Designing a minibinder for a Pseudomonas helix-turn-helix regulator

How can a small protein cover an exposed phenylalanine while satisfying the hydroxyl groups, histidines and positive charges around it? That is the problem posed by this largely helical site on a Pseudomonas helix-turn-helix transcriptional regulator. All structures and outcomes here are computed predictions of the interface and its quality, untested by experiment.

Target sequence: MLRDNGKPPGTTPPSPAPPATVQLTVKERQVLEWVAIGKSAWEISRIQGCSEATVHFHTSNIRRKFGVTSLKAALVMAIRQGVILVE

Starting binder, 66 residues: MLSRRERERITRNALRELRRLGISLEEAMWDEVADVLNPYFERNGATDEEQDRIVDAIHEARRRLA

Computed backbone of the complex, before any changes:
């Protein structure tokens, strides 16, 4: 794999390009998708085979990445940005 | 990939730091918990599955001591 990370300036996000591209991990995306379906943290923990604590860890990272204080706000942002798809 | 021993070490270190800072595992404090845990995960290259296991282990350790 030829990876030329010529270190574009770390400030690239401010250019007129779309600045609101949030990158979620696979686990974070999965958790948020379950939230969109209406699953509780307990239900998600059972589906994913992890503790509720692990679900809270992921939802905290999701909120932080979107810069919001509520999971509902993060969900709205993710849908608007196309990070997750709900139909 | 982290060995079992390395995962246990991260777990112990994170538990110590959370205790030192007075951070509980209640939902309202998970932003603070994540701020403590993410540097450990990044430094050690923990995979998503390994992070989940460590978070679960931290939770279990706190529950056992409660």
């Amino acid at each position: 794999m030829l990876r030329d990370n010529g270190k574009p300036p770390g400030t690239t996000p401010p250019s007129p390009a779309p600045p609101a591209t949030v990158q979620l991990t696979v686990k974070e995306r999965q958790v948020l998708e379950w939230v969109a379906i209406g699953k509780s943290a307990w239900e998600i923990s059972r589906i994913q085979g992890c503790s509720e604590a692990t679900v809270h860890f992921h939802t905290s990272n999701i909120r932080r990445k979107f810069g919001v204080t509520s999971l509902k706000a993060a969900l709205v942002m993710a849908i608007r940005q196309g990070v997750i798809l709900v139909e | 990939m982290l060995s079992r021993r390395e995962r246990e070490r991260i777990t112990r270190n994170a538990l110590r730091e959370l205790r030192r800072l007075g951070i509980s595992l209640e939902e309202a404090m998970w932003d603070e918990v994540a701020d403590v845990l993410n540097p450990y995960f990044e430094r050690n290259g923990a995979t998503d599955e390994e992070q989940d296991r460590i978070v679960d282990a931290i939770h279990e350790a706190r529950r056992r001591l409660a």

The binder meets the target mainly through its second and third helices. Every mutation is in the binder, and each variant is made from and compared with the reference, the best design so far.

What happens with leucine in place of Trp30, phenylalanine in place of Ala34 and glycine in place of Asp35, all in helix 2? The variant scores far below the reference. Originally, Trp30 rests against target Ala53, His56 and Phe57, Ala34 also touches Phe57, and Asp35 pairs with target Arg64. No reliable binding arrangement emerges to show the cause, though leucine offers less surface and glycine may weaken the helix.

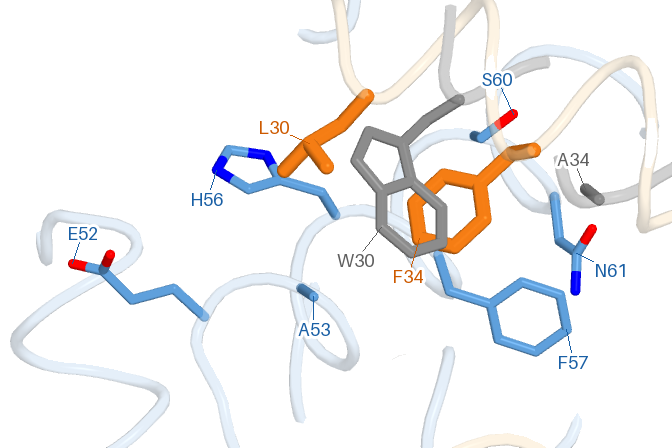
Leucine at 30 and phenylalanine at 34 are shown near target Ala53, His56 and Phe57, with old side chains gray, new ones orange and target residues blue. Only one of the repeated predictions is pictured each time, with dashes for its possible hydrogen bonds; only those that persist from model to model count as bonds in the text.

What about leucine in place of Trp30, glutamine in place of Asp35 and tryptophan in place of Phe41? This is predicted to be very harmful, and the binder's placement is uncertain. Glutamine lacks the charge that pairs with target Arg64, while tryptophan may be too bulky where Phe41 of helix 2 meets target Phe57.

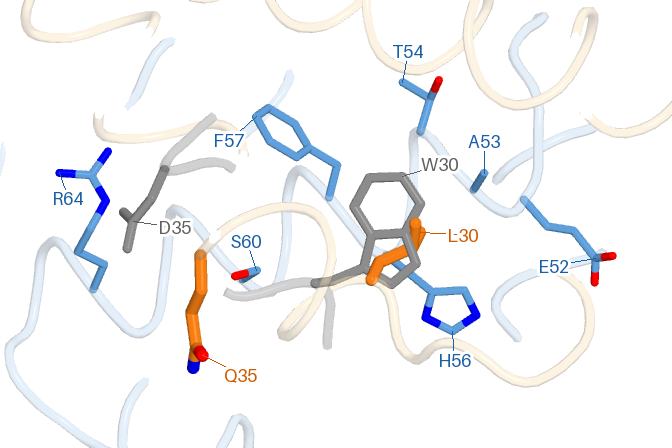
Leucine at 30 and glutamine at 35 appear with target His56, Phe57 and Arg64.

How does helix 3 take histidine in place of Asp48 and tyrosine in place of Asp56? The design scores far below the reference, with no dependable model of the complex. Asp48 lies against target Lys27, and Asp56 hydrogen-bonds to target Ser51 and Thr54, a compact network that tyrosine probably cannot reproduce.

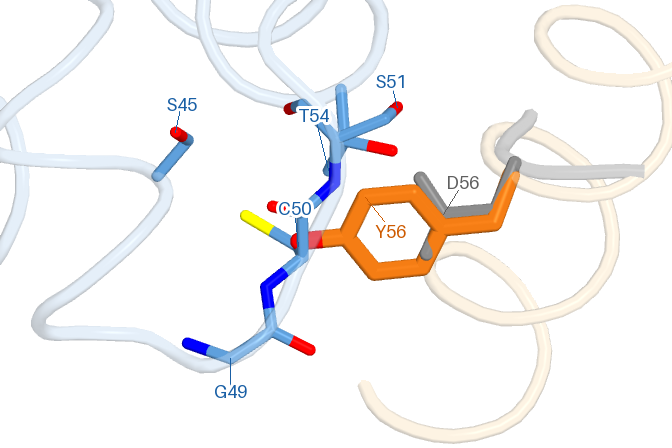
Tyrosine at 56, overlaid on the earlier pose, is shown with target Ser51 and Thr54.

What follows from glutamine in place of Asp31, isoleucine in place of Ala34 and glutamate in place of Asp56? Together they are predicted to be very harmful. Asp31, in helix 2, hydrogen-bonds to target Ser60 and forms a salt bridge with target Arg63 that neutral glutamine cannot keep. The other two mutations add bulk or length at existing contacts, but the new geometry is unresolved.

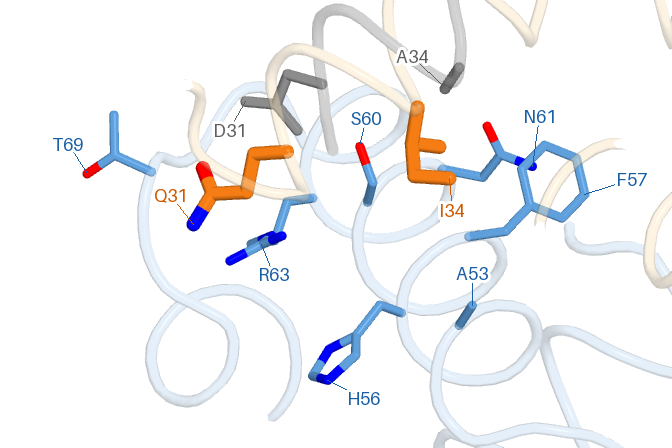
Isoleucine at 34 and glutamine at 31 appear with target Phe57, Ser60 and Arg63.

How do phenylalanine in place of Ala34, glutamate in place of Asp48 and phenylalanine in place of His59 fare? The trio scores far below the reference. The original residues touch target Phe57, Lys27 and Ala53, respectively, the last two from helix 3. All three side chains grow, but without a trustworthy complex the cause stays open.

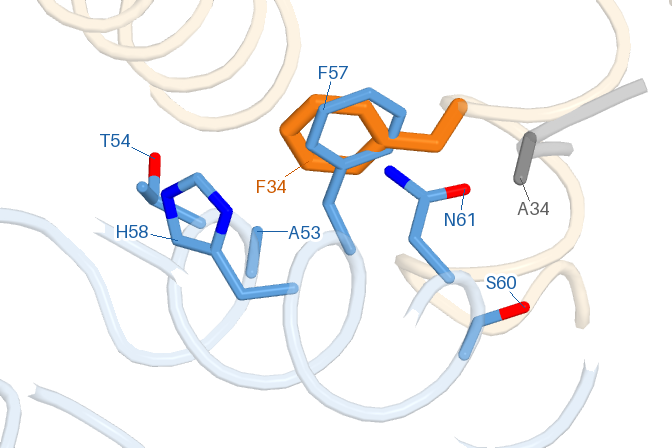
Phenylalanine at 34 is overlaid on the earlier pose near target Phe57 and Ser60.

What is the effect of tyrosine in place of Asp31 and leucine in place of Ala34? The pair is predicted to be very harmful, leaving the binder without a clear position on the target. Tyrosine removes the charge facing target Arg63, and leucine may alter the fit against target Phe57.

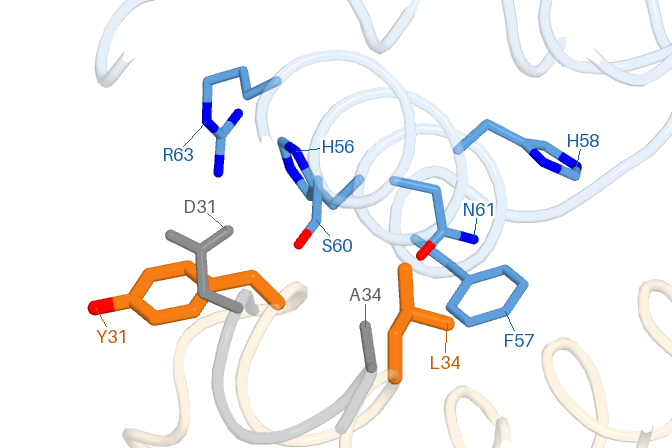
Tyrosine at 31 and leucine at 34 are overlaid on the earlier pose beside target Phe57, Ser60 and Arg63.

What comes of glutamate in place of Asp48 and aspartate in place of Glu49? This swap in helix 3 scores above the reference. The longer Glu48 keeps the contact with target Lys27 and reaches target Thr25 with a hydrogen bond. Asp49 forms a salt bridge with that lysine, which Glu49 only grazed. Net charge is unchanged, so the gain plausibly comes from better placed carboxylates. Both mutations enter the new reference.

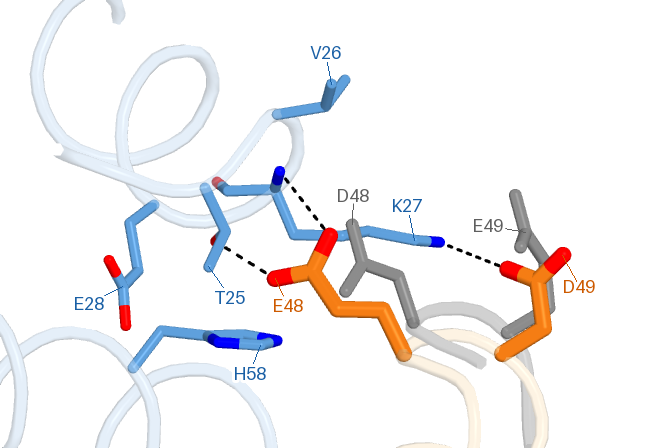
Glutamate at 48 and aspartate at 49 are shown with target Thr25 and Lys27.

How does this reference respond to phenylalanine in place of Asn38 and glutamine in place of Asp56? The variant scores far below it and cannot be placed reliably. Asn38, in helix 2, touches target Phe57 and hydrogen-bonds to target Asn61, a bond that a phenyl ring cannot make. Glutamine may also disturb the bonds from Asp56 to target Ser51 and Thr54.

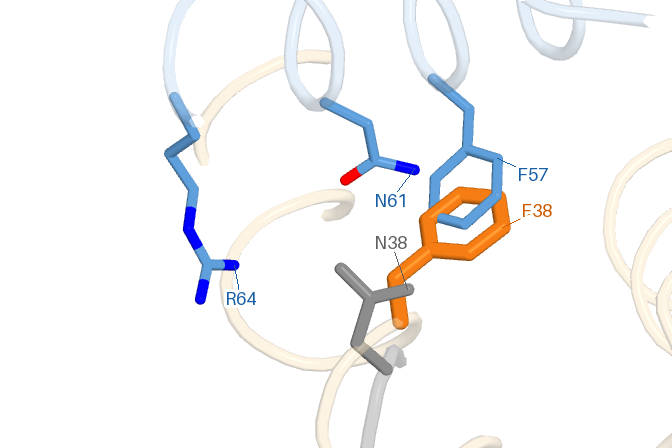
Phenylalanine at 38 is overlaid on the earlier pose with target Phe57, Asn61 and Arg64.

What about phenylalanine in place of Ala34, isoleucine in place of Asp52 and phenylalanine in place of His59? The combination is predicted to be very harmful. Asp52, in helix 3, forms a salt bridge with target Lys27 and a hydrogen bond with target His58, while Ala34 and His59 touch target Phe57 and Ala53, respectively. The new contacts are too uncertain to explain the result.

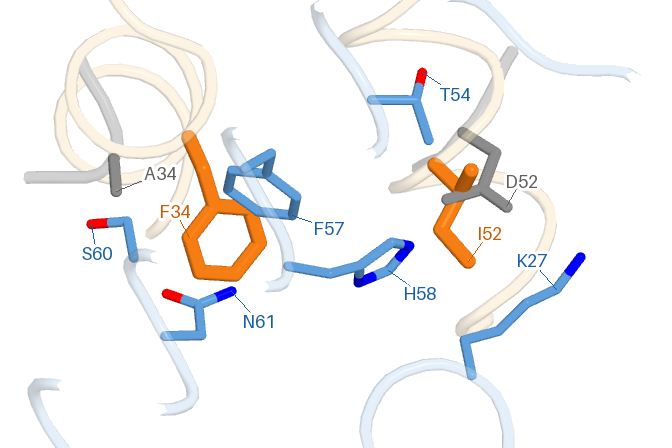
Isoleucine at 52 and phenylalanine at 34 are overlaid on the earlier pose near target Lys27, Phe57 and His58.

Where do alanine in place of Arg43 and isoleucine in place of Asp52 leave the design? It scores far below the reference, with no settled binding mode. Isoleucine cannot make the polar bonds of Asp52, and Arg43, in helix 2, has no lasting target contact. The effects of the two mutations cannot be separated.

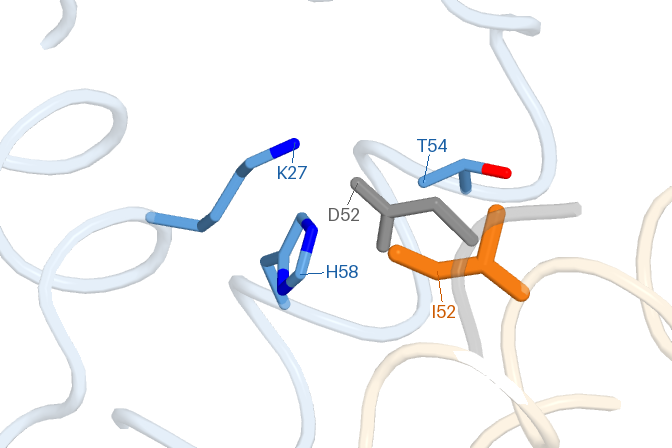
Isoleucine at 52 appears with target Lys27, Thr54 and His58.

What happens with phenylalanine in place of Ala34, isoleucine in place of Asp52 and alanine in place of Leu65? The variant scores far above the reference. Where Ala34 touched only target Phe57, Phe34 spans target His56, Phe57 and Ser60. Ile52 gives up the aspartate's polar bonds and lies against target Thr54 and His58. Binder Glu48 and Gln51 gain contacts with target His58 and Phe57, respectively, although binder Glu27 leaves target His56 and binder Trp30 loses target Phe57 and Ser60.

Broader nonpolar packing may explain the gain. Yet the same Phe34 and Ile52 score poorly alongside Phe59, so keeping His59, introducing Ala65 or both seem to matter, even though position 65 in helix 3 makes no steady contact. All three mutations are carried forward.

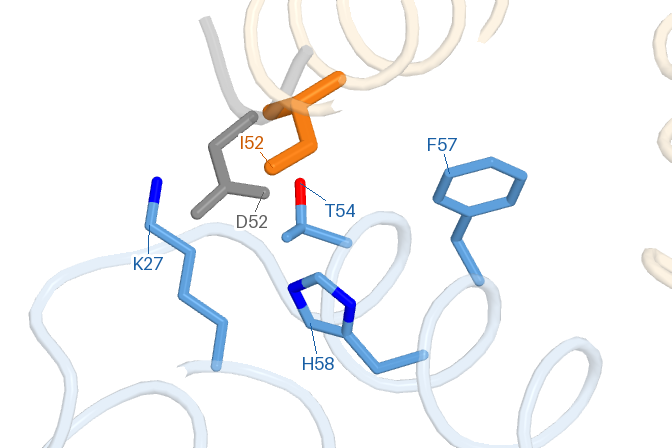
Isoleucine at 52 is shown with target Lys27, Thr54, Phe57 and His58.

How do leucine in place of Trp30 and aspartate in place of Glu50 fare? They are predicted to be very harmful, and no reliable complex results. Glu50, in helix 3, has no regular target partner, so suspicion falls on losing the broad ring that covers target Ala53 and His56.

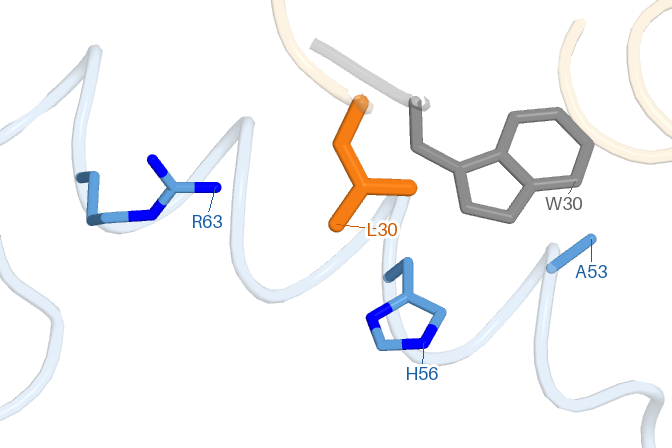
Leucine at 30 is overlaid on the earlier pose near target Ala53 and His56.

What follows from leucine in place of Ile23, arginine in place of Ser24 and leucine in place of Trp30? This set scores far below the reference. The loop positions 23 and 24 make no lasting target contact before or after, and Leu30 still touches target Ala53 and His56. With only modest rearrangements around binder Asp31 and Phe34, the contacts do not explain so large a drop.

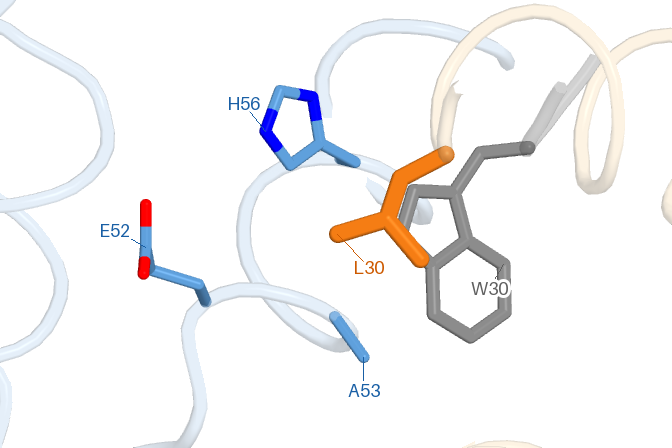
Leucine at 30 appears with target Glu52, Ala53 and His56.

What is the effect of leucine in place of Asp31, glycine in place of Phe34 and methionine in place of Glu48? These mutations are predicted to be very harmful. The binder's position is unresolved, but they remove the carboxylate bonded to target Ser60 and Arg63, the ring against target Phe57 and the carboxylate bonded to target Thr25. Any of these losses could contribute.

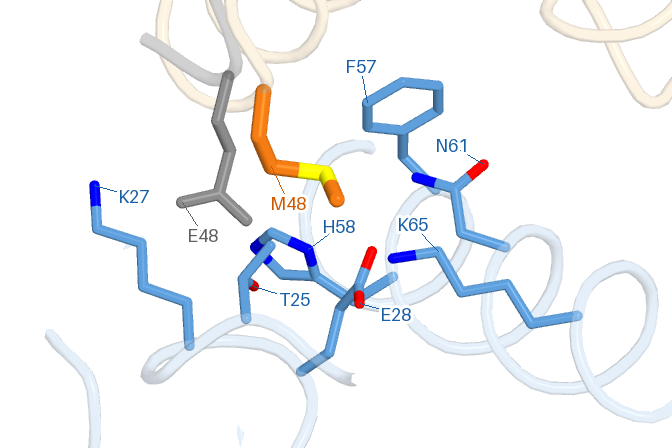
Methionine at 48 is overlaid on the earlier pose with target Thr25, Lys27 and His58.

What about arginine in place of Glu48 and leucine in place of Val55? The result scores far below the reference and lacks a dependable pose. Glu48 sits near the like charge of target Glu28, but arginine may simply trade that repulsion for one with target Lys27. Leucine may also crowd the spot where Val55 of helix 3 meets target Ala53 and Phe57.

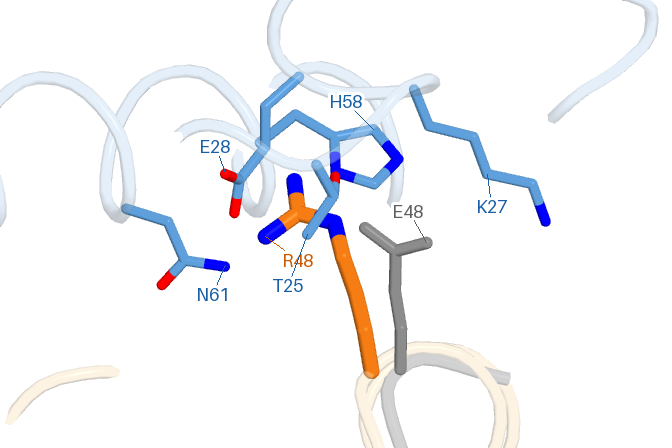
Arginine at 48 is overlaid on the earlier pose near target Thr25, Lys27 and Glu28.

How does the binder take glycine in place of Ala28, tyrosine in place of Trp30 and glutamate in place of Asp56? The change is predicted to be very harmful. Loop position 28 stays out of steady contact, and Tyr30 keeps the tryptophan's partners while adding target Glu52. Glu56 bonds to target Ser51 but no longer to Thr54. The binder shifts, and despite new contacts with target Arg63, it may suffer from its Phe41 leaving target Phe57 and its Glu48 leaving target Thr25.

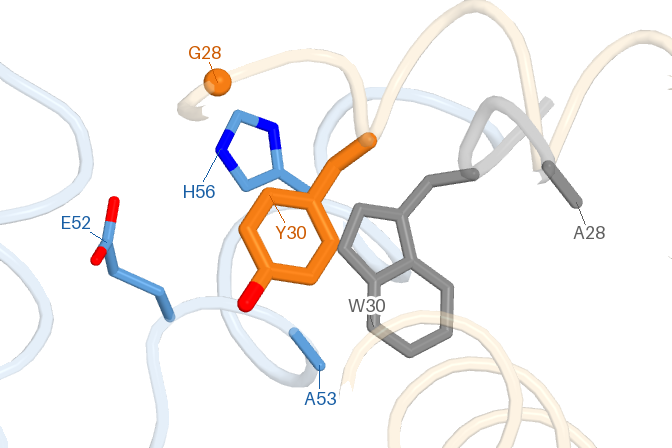
Tyrosine at 30 and glycine at 28 are shown with target Glu52, Ala53 and His56.

What happens with valine in place of Phe34, aspartate in place of Glu48 and glutamate in place of Asp56? The design scores far below the reference, with no reliable placement. Valine probably cannot span target His56, Phe57 and Ser60, aspartate may fall short of target Thr25, and glutamate may be too long to bridge target Ser51 and Thr54.

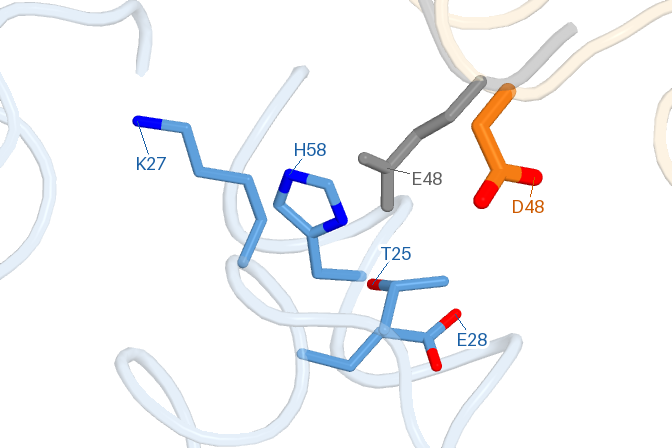
Aspartate at 48 appears with target Thr25, Lys27, Glu28 and His58.

What comes of threonine in place of Asn38, tryptophan in place of Val55 and methionine in place of His59? This variant scores far below the reference. Thr38 touches target Arg64, which Asn38 only brushed, and Met59 retains target Ala53. Trp55 keeps target Phe57 but loses Ala53. The binder moves, perhaps to accommodate the tryptophan. Its Glu42 gains a salt bridge with target Arg64, but its Trp30, Phe34 and Phe41 part from target Ala53, His56 and Phe57, respectively.

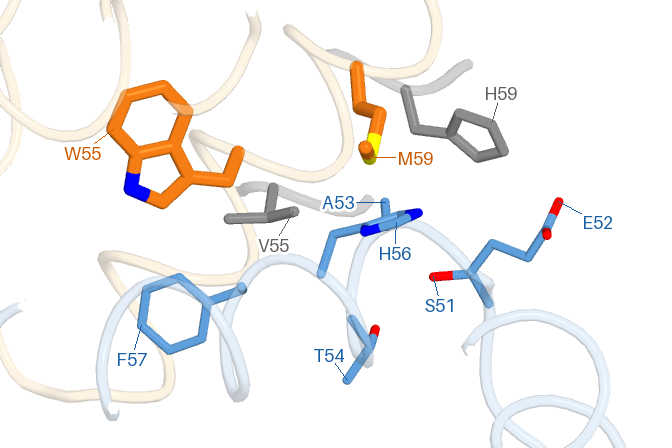
Tryptophan at 55 and methionine at 59 are shown with target Ala53 and Phe57.

Where do leucine in place of Ile23, leucine in place of Trp30 and glutamate in place of Asp56 leave the design? It scores far below the reference. Loop position 23 still has no steady partner, Leu30 loses target Ala53, and Glu56 loses the bond to target Thr54. The binder again shifts, separating its Phe41 from target Phe57 and its Glu48 from target Thr25, which suggests that the longer acid may push it out of register.

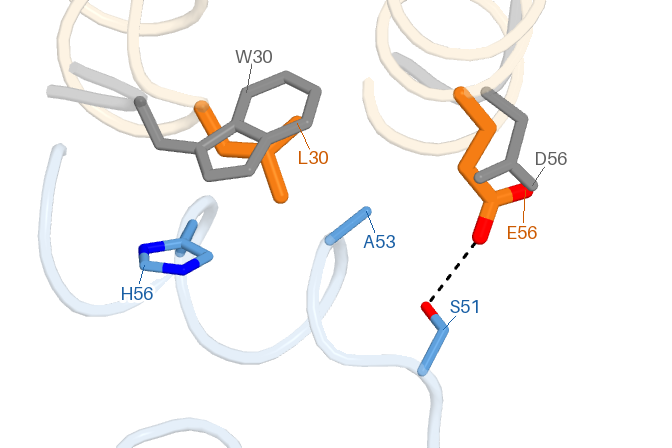
Glutamate at 56 and leucine at 30 appear with target Ser51, Ala53 and His56, with the old binder overlaid on the new pose.

The best design carries Phe34, Glu48, Asp49, Ile52 and Ala65. It scores far above the start and has a confidently predicted interface.

Its sequence: MLSRRERERITRNALRELRRLGISLEEAMWDEVFDVLNPYFERNGATEDEQIRIVDAIHEARRRAA

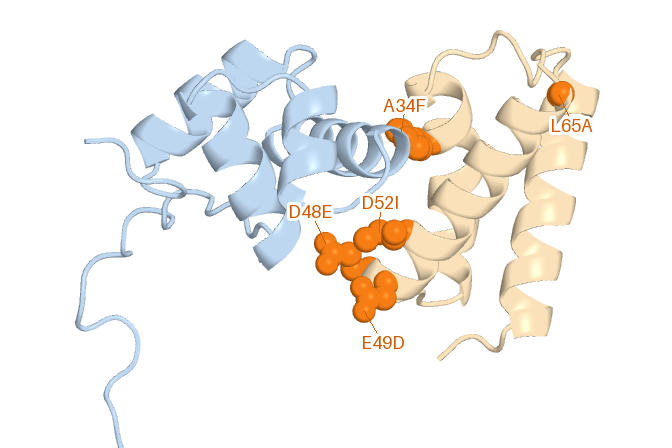
The whole final complex shows the target in pale blue and the binder in pale orange, with side chains that differ from the start as orange spheres.

The predictions favor a largely nonpolar center over target Ala53, Thr54, His56, Phe57 and His58: aromatic Trp30, Phe34 and Phe41 from binder helix 2, and branched Ile52 and Val55, flanked by Gln51 and His59, from helix 3. Around it they favor binder acids of particular lengths, with Asp31 facing target Ser60 and Arg63, Glu48 reaching target Thr25, Asp49 pairing with target Lys27, and Asp56 bridging target Ser51 and Thr54. Although no mutation is tested alone, the predictions argue against shrinking Trp30 or Phe34, neutralizing Asp31, enlarging Val55, and replacing Asp56 or His59.